Side-chain swaps in a minibinder directed at Maricaulis chorismate mutase

An arginine midway along one helix is the landmark of this site on Maricaulis chorismate mutase. Further arginines follow it, and a stretch of small, mostly nonpolar residues precedes it. The binder was a 64-residue miniprotein that met this surface with two helices. All structures and effects on binding described here were computed, not measured.

Target sequence: MTRSPLDRVRQEIDTVDAALVSLLARRHRLVTRAARLKSSSNLAVVDANRQEAVLSNARRSAELHGLAIDLIDRIWPEMIDFWVTYQNSLSDQSGMLPPASGTRLNQLVQPQEPHH

Starting binder sequence: SSYTFEDWFDDLLADFEADMARARALRDAGYDPAEQSEELASLELTYEDLRQPYERYLRENPAQ

Each variant was made from, and compared with, the best design so far, termed the parent sequence. Swaps always refer to binder residues.

(1) Computationally, the binder carrying F5→I + E39→R bound far less favorably than the parent sequence. F5, in the first helix, had rested on target E12, T15 and V16, while E39, in the second, had formed a salt bridge with target R26. The variant could not be placed reliably, perhaps because it lost an aromatic surface and set one arginine against another.

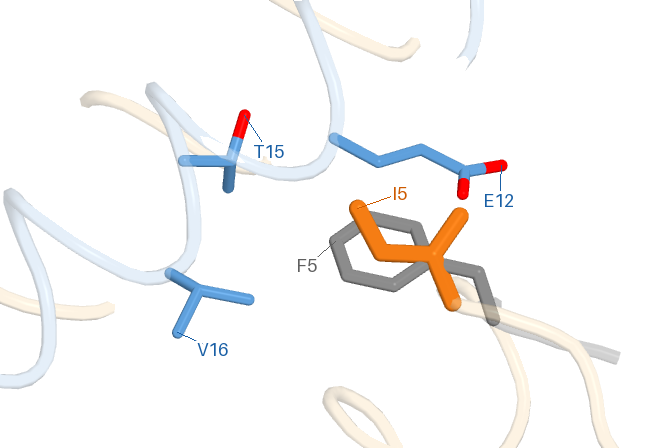
F5→I overlaid on the parent pose beside target E12, T15 and V16, with the old side chain gray, the new one orange and target residues blue. The close-ups each come from a single predicted structure, whose polar contacts are dashed; some don't hold up in repeat predictions, and the text doesn't count them.

(2) Following L45→R + D49→N, the complex showed greatly impaired predicted binding and no dependable geometry. In the second helix, L45 had lain against target R29, and D49 had grazed target S22. Both swaps made the binder more positive, which probably suited this basic surface poorly.

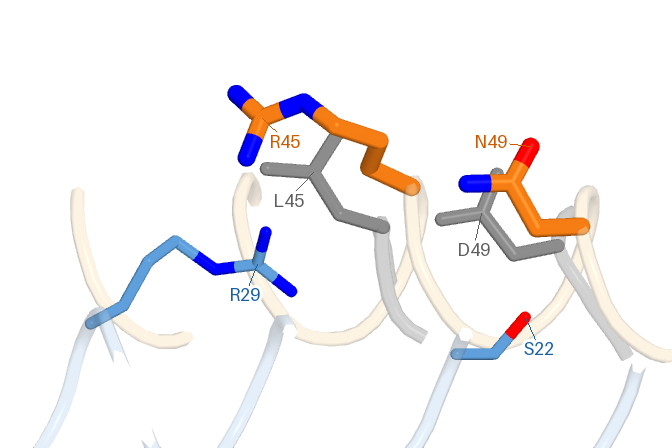
L45→R + D49→N, with target S22 and R29.

(3) Versus the parent sequence, E38→A + E39→K was predicted to bind far worse. E38 had paired with target R33 and R36, and E39 with target R26. No trustworthy pose emerged, consistent with removing the acidic partners of three arginines and adding a lysine among them.

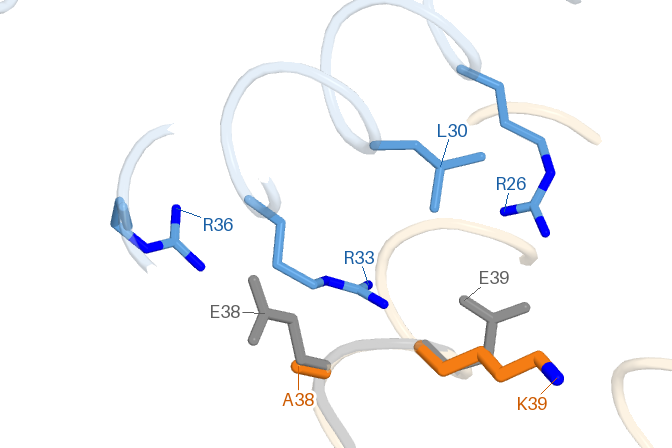
E38→A + E39→K overlaid on the parent pose, with target R26, L30, R33 and R36.

(4) The modelled interaction of the D49→Y + N61→Q variant lost much strength against the parent sequence. D49 had only brushed target S22, and N61, in the terminal loop, had hydrogen-bonded to target Q11. The variant's placement was uncertain, and these modest contacts did not readily explain so large a loss.

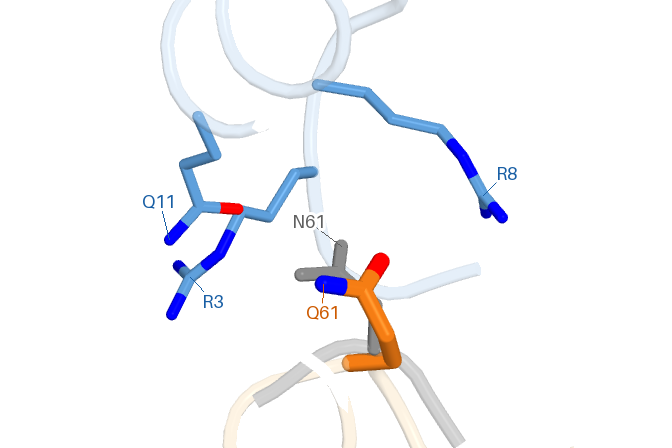
N61→Q overlaid on the parent pose, with target R3, R8 and Q11.

(5) Applied to the parent sequence, S42→R + L50→I strongly disfavored predicted binding. S42 had hydrogen-bonded to target R26 and R29, and L50 had covered target A19 and S22. No reliable complex was obtained. An arginine between two target arginines plausibly brought repulsion and crowding, although the β-branched isoleucine may also have fitted poorly.

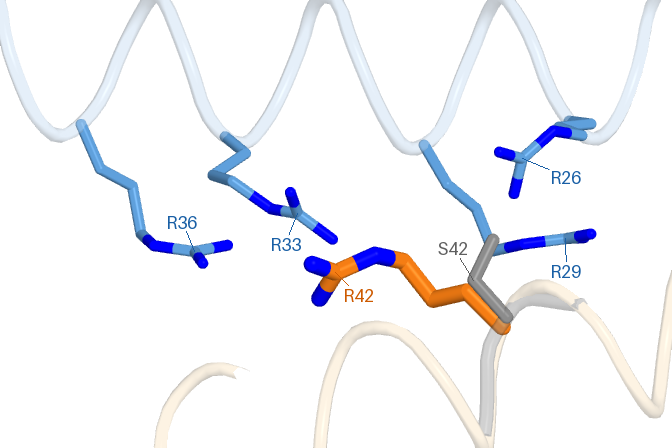
S42→R overlaid on the parent pose, with target R26, R29, R33 and R36.

(6) In the calculation, the binder carrying F9→L + T46→G bound much less favorably than the parent sequence, and its position was unresolved. F9 had sat on target T15 and A19. T46 had leaned on target R26, hydrogen-bonded to R29 and made a backbone hydrogen bond with S22. Leucine offers less surface than phenylalanine, while glycine lacks a side chain and tends to destabilize helices, so either could have contributed.

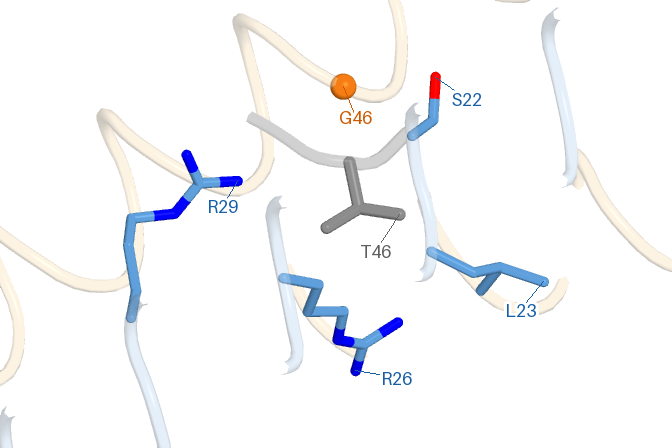
T46→G, with target S22, L23, R26 and R29.

(7) After F9→W + E39→H, the modelled complex showed severely impaired binding, with no well-defined arrangement. Tryptophan may have been too large for the space F9 filled over target T15 and A19. Histidine, being mostly neutral, was unlikely to replace the salt bridge from E39 to target R26.

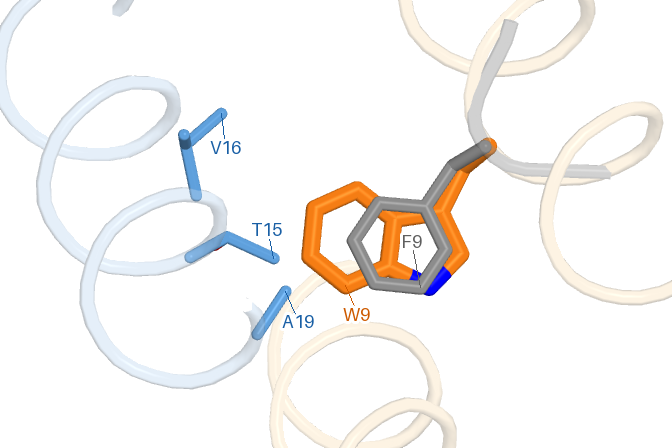
F9→W overlaid on the parent pose, with target T15 and A19.

(8) Relative to the parent sequence, E39→K + T46→A was expected to bind much worse. Lysine reversed the charge facing target R26, and alanine lacked the hydroxyl that T46 could offer target R29. Alanine favors helices, so lost interactions seemed likelier than a weakened helix, though the variant could not be docked with confidence.

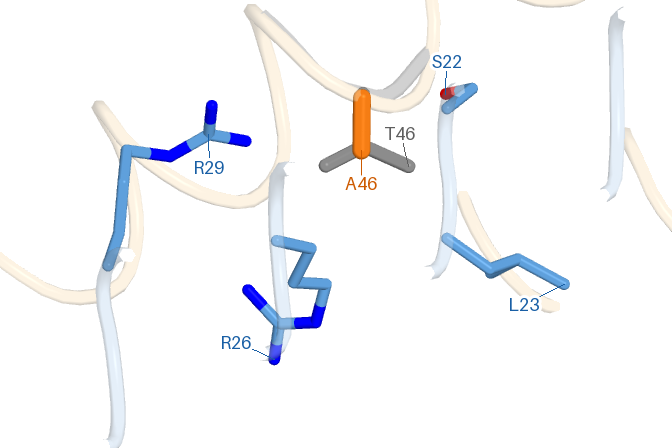
T46→A overlaid on the parent pose, with target S22, R26 and R29.

(9) The computed interaction of the T46→L + L50→E variant fell far short of that of the parent sequence, and no credible pose remained. Leucine put a larger side chain without a hydroxyl beside target R26 and R29. Glutamate put a charge where L50 had covered target A19 and S22, possibly burying it without a partner.

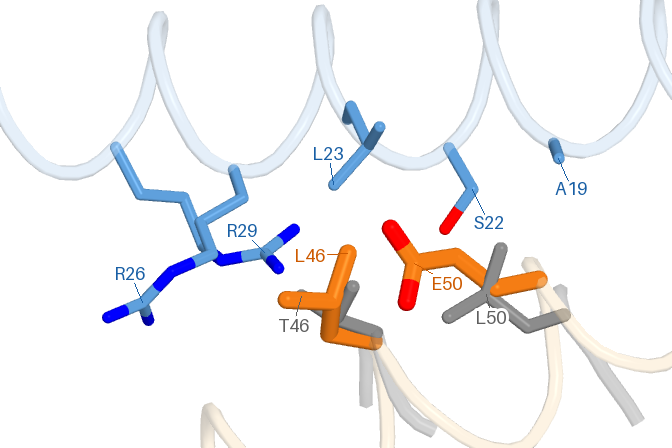
T46→L + L50→E overlaid on the parent pose, with target A19, S22, R26 and R29.

(10) Introduced into the parent sequence, F5→N + E6→Q heavily disfavored modelled binding and left the binder's position unclear. E6 had made no consistent target contact, whereas F5 had spanned target E12, T15 and V16. Exchanging that ring for a small polar amide was the likelier cause, though E6→Q also removed a negative charge.

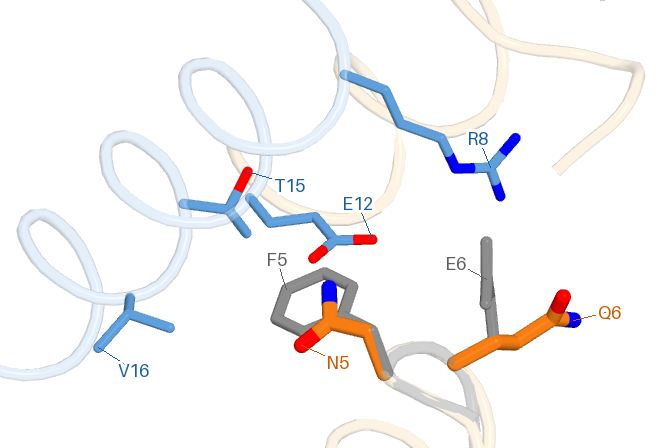
F5→N + E6→Q overlaid on the parent pose, with target R8, E12, T15 and V16.

(11) Computationally, the binder carrying E38→K + D49→N bound very unfavorably compared with the parent sequence. Lysine replaced the acid that had bridged target R33 and R36, and asparagine neutralized the one near target S22. The pose was indeterminate, and repulsion from the arginines was again a reasonable explanation.

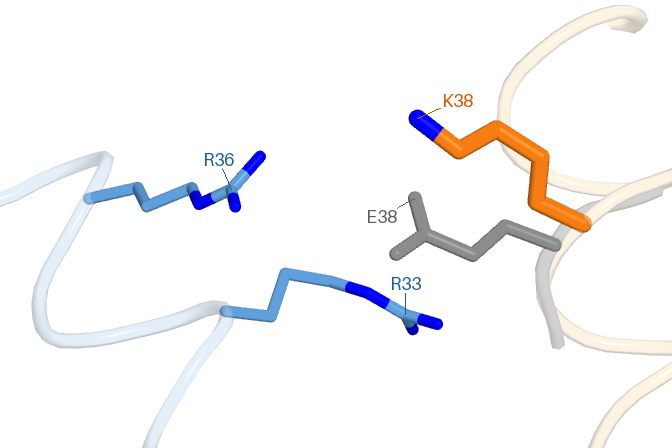
E38→K, with target R33 and R36.

(12) Following F9→M + A29→G, the complex showed impaired predicted binding, though the loss was smaller than in the preceding variants. Its geometry was still uncertain. Flexible methionine may have only partly replaced the ring on target T15 and A19. A29 had no regular target contact, but glycine there could have loosened the first helix.

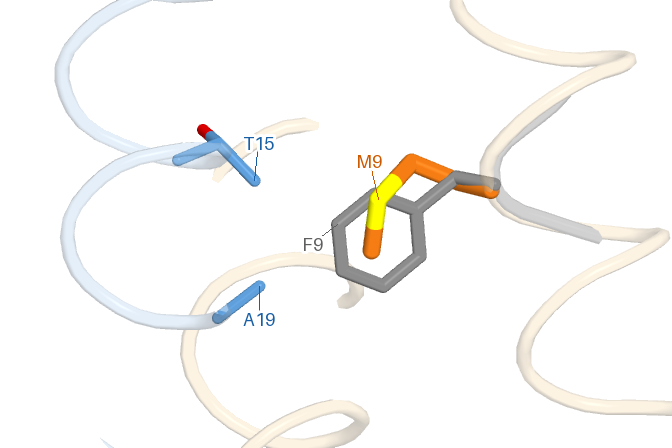
F9→M overlaid on the parent pose, with target T15 and A19.

(13) Versus the parent sequence, E35→Y + D49→E was predicted to bind better. E35, in the second helix, had made no lasting contact, whereas Y35 lay against target R33, as aromatic rings often do with arginine. E49 kept its charge and lightly touched target A25 as well as S22. Elsewhere, binder E60 gained a backbone hydrogen bond with target R3. The tyrosine contact was the clearest rationale, but neither swap was tested alone. This variant became the parent sequence.

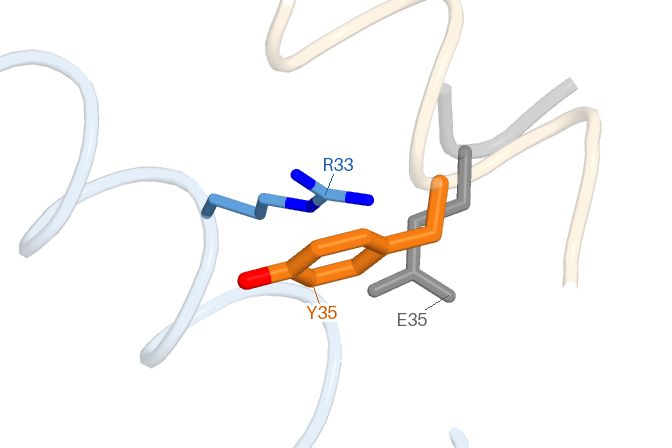
E35→Y, with target R33.

(14) The modelled interaction of the F5→E + L50→S variant was far weaker than that of the new parent sequence, and no pose could be trusted. Both swaps made hydrophobic positions polar. Glutamate probably faced a like charge in target E12 while exposing T15 and V16, and serine was likely too small to cover target A19.

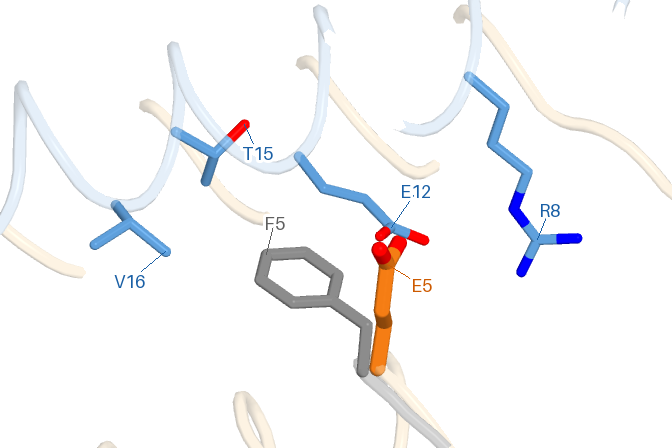
F5→E overlaid on the parent pose, with target E12, T15 and V16.

(15) Applied to the parent sequence, P53→S + N61→W disfavored predicted binding. W61 kept the hydrogen bond to target Q11 and spread over target R3, D7, R8 and Q11, and binder E49 gained a hydrogen bond and packing with target S22. However, S53 merely skimmed target T15 and A18, where P53 had sat firmly on A18. Binder T46 and Y54 also lost their packing on target R26 and T15, respectively, and binder E60 lost its hydrogen bond to Q11. The gains apparently did not offset the loosening along the second helix.

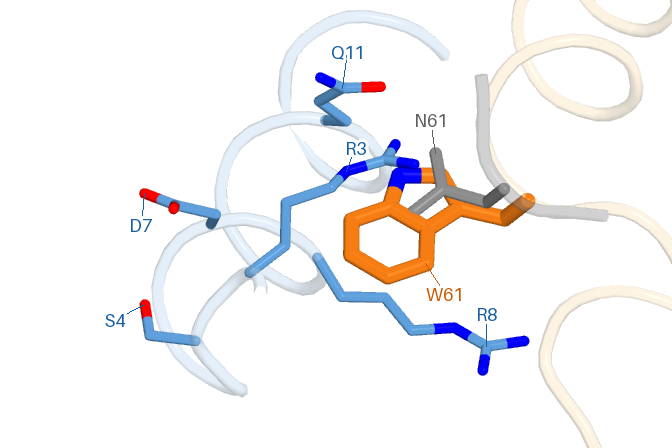
N61→W, with target R3, D7, R8 and Q11.

(16) In the calculation, the binder carrying S2→E + S42→D bound more favorably than the parent sequence. In place of serine's hydrogen bonds, D42 formed salt bridges with target R26 and R29 and nestled against R29. Binder F16 also regained packing on target R26. Position 2, in the opening loop, made no persistent contact before or after. The salt bridges therefore seemed the main cause, although the charge of E2 may have helped at a distance. Both swaps were carried forward.

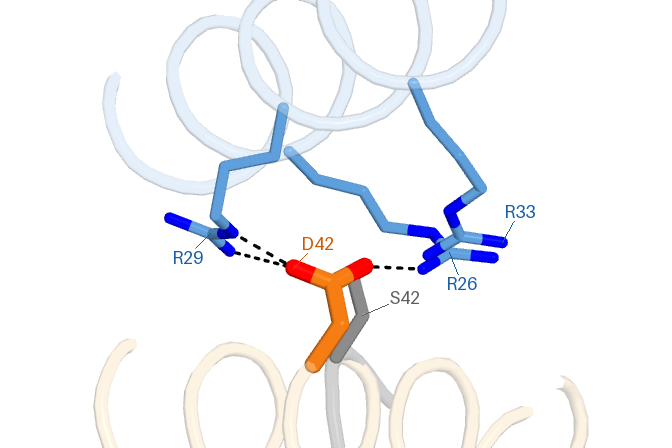
S42→D, with target R26, R29 and R33.

(17) After E38→I + T46→Y, the complex showed sharply impaired predicted binding and could not be modelled reliably. Isoleucine could not preserve the salt bridge from E38 to target R36. Tyrosine was probably too bulky where T46 had fitted against target R26 and hydrogen-bonded to R29.

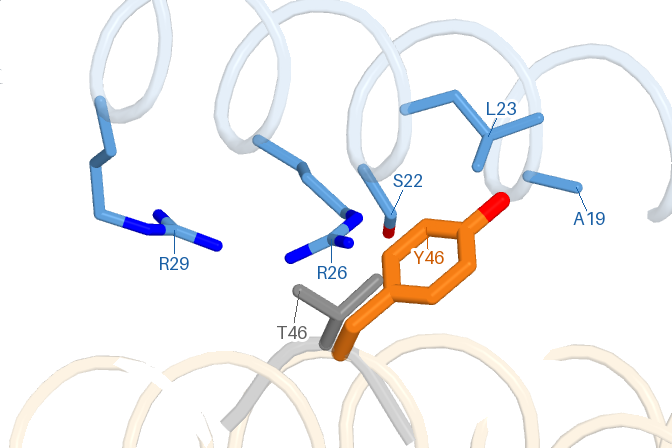
E38→I's companion swap, T46→Y, overlaid on the parent pose, with target S22, R26 and R29.

The best design overall was variant 16, which carried S2→E + E35→Y + S42→D + D49→E and was predicted to bind far better than the starting design.

Final binder sequence: SEYTFEDWFDDLLADFEADMARARALRDAGYDPAYQSEELADLELTYEELRQPYERYLRENPAQ

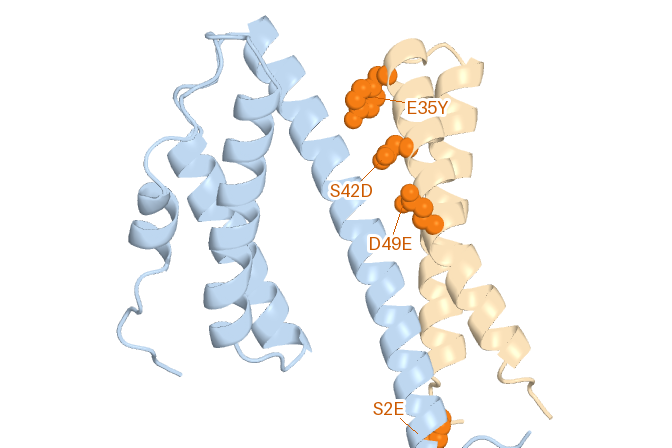
The final complex, with the target pale blue, the binder pale orange and side chains that differ from the start as orange spheres.

The predictions favored a binder that met the target's arginines with acids. In the confidently modelled final complex, binder D42 paired with target R26 and R29, E39 with R26 and R33, E38 with R36, and E6 with R8. The arginines also accepted packing: binder F16, L43 and T46 against R26, L45 against R29, and Y35 against R33, to which it also hydrogen-bonded. Position 46 appeared to need a compact hydroxyl side chain, since every variant lacking threonine there fared far worse.

Along the less polar stretch, the predictions favored keeping binder F5 and F9 over target T15, V16 and A19, with L50 on A19 and S22, P53 on A18 and Y54 on T15. Beyond it, binder Y57, E60 and N61 supplied hydrogen bonds among target R3, R8, Q11 and E12. The predictions disfavored positive charge at binder positions 38, 39, 42 and 45, loss of the acids facing the arginines, and polar replacements for F5 or L50. Because every variant carried two swaps, these preferences remained inferences from paired changes.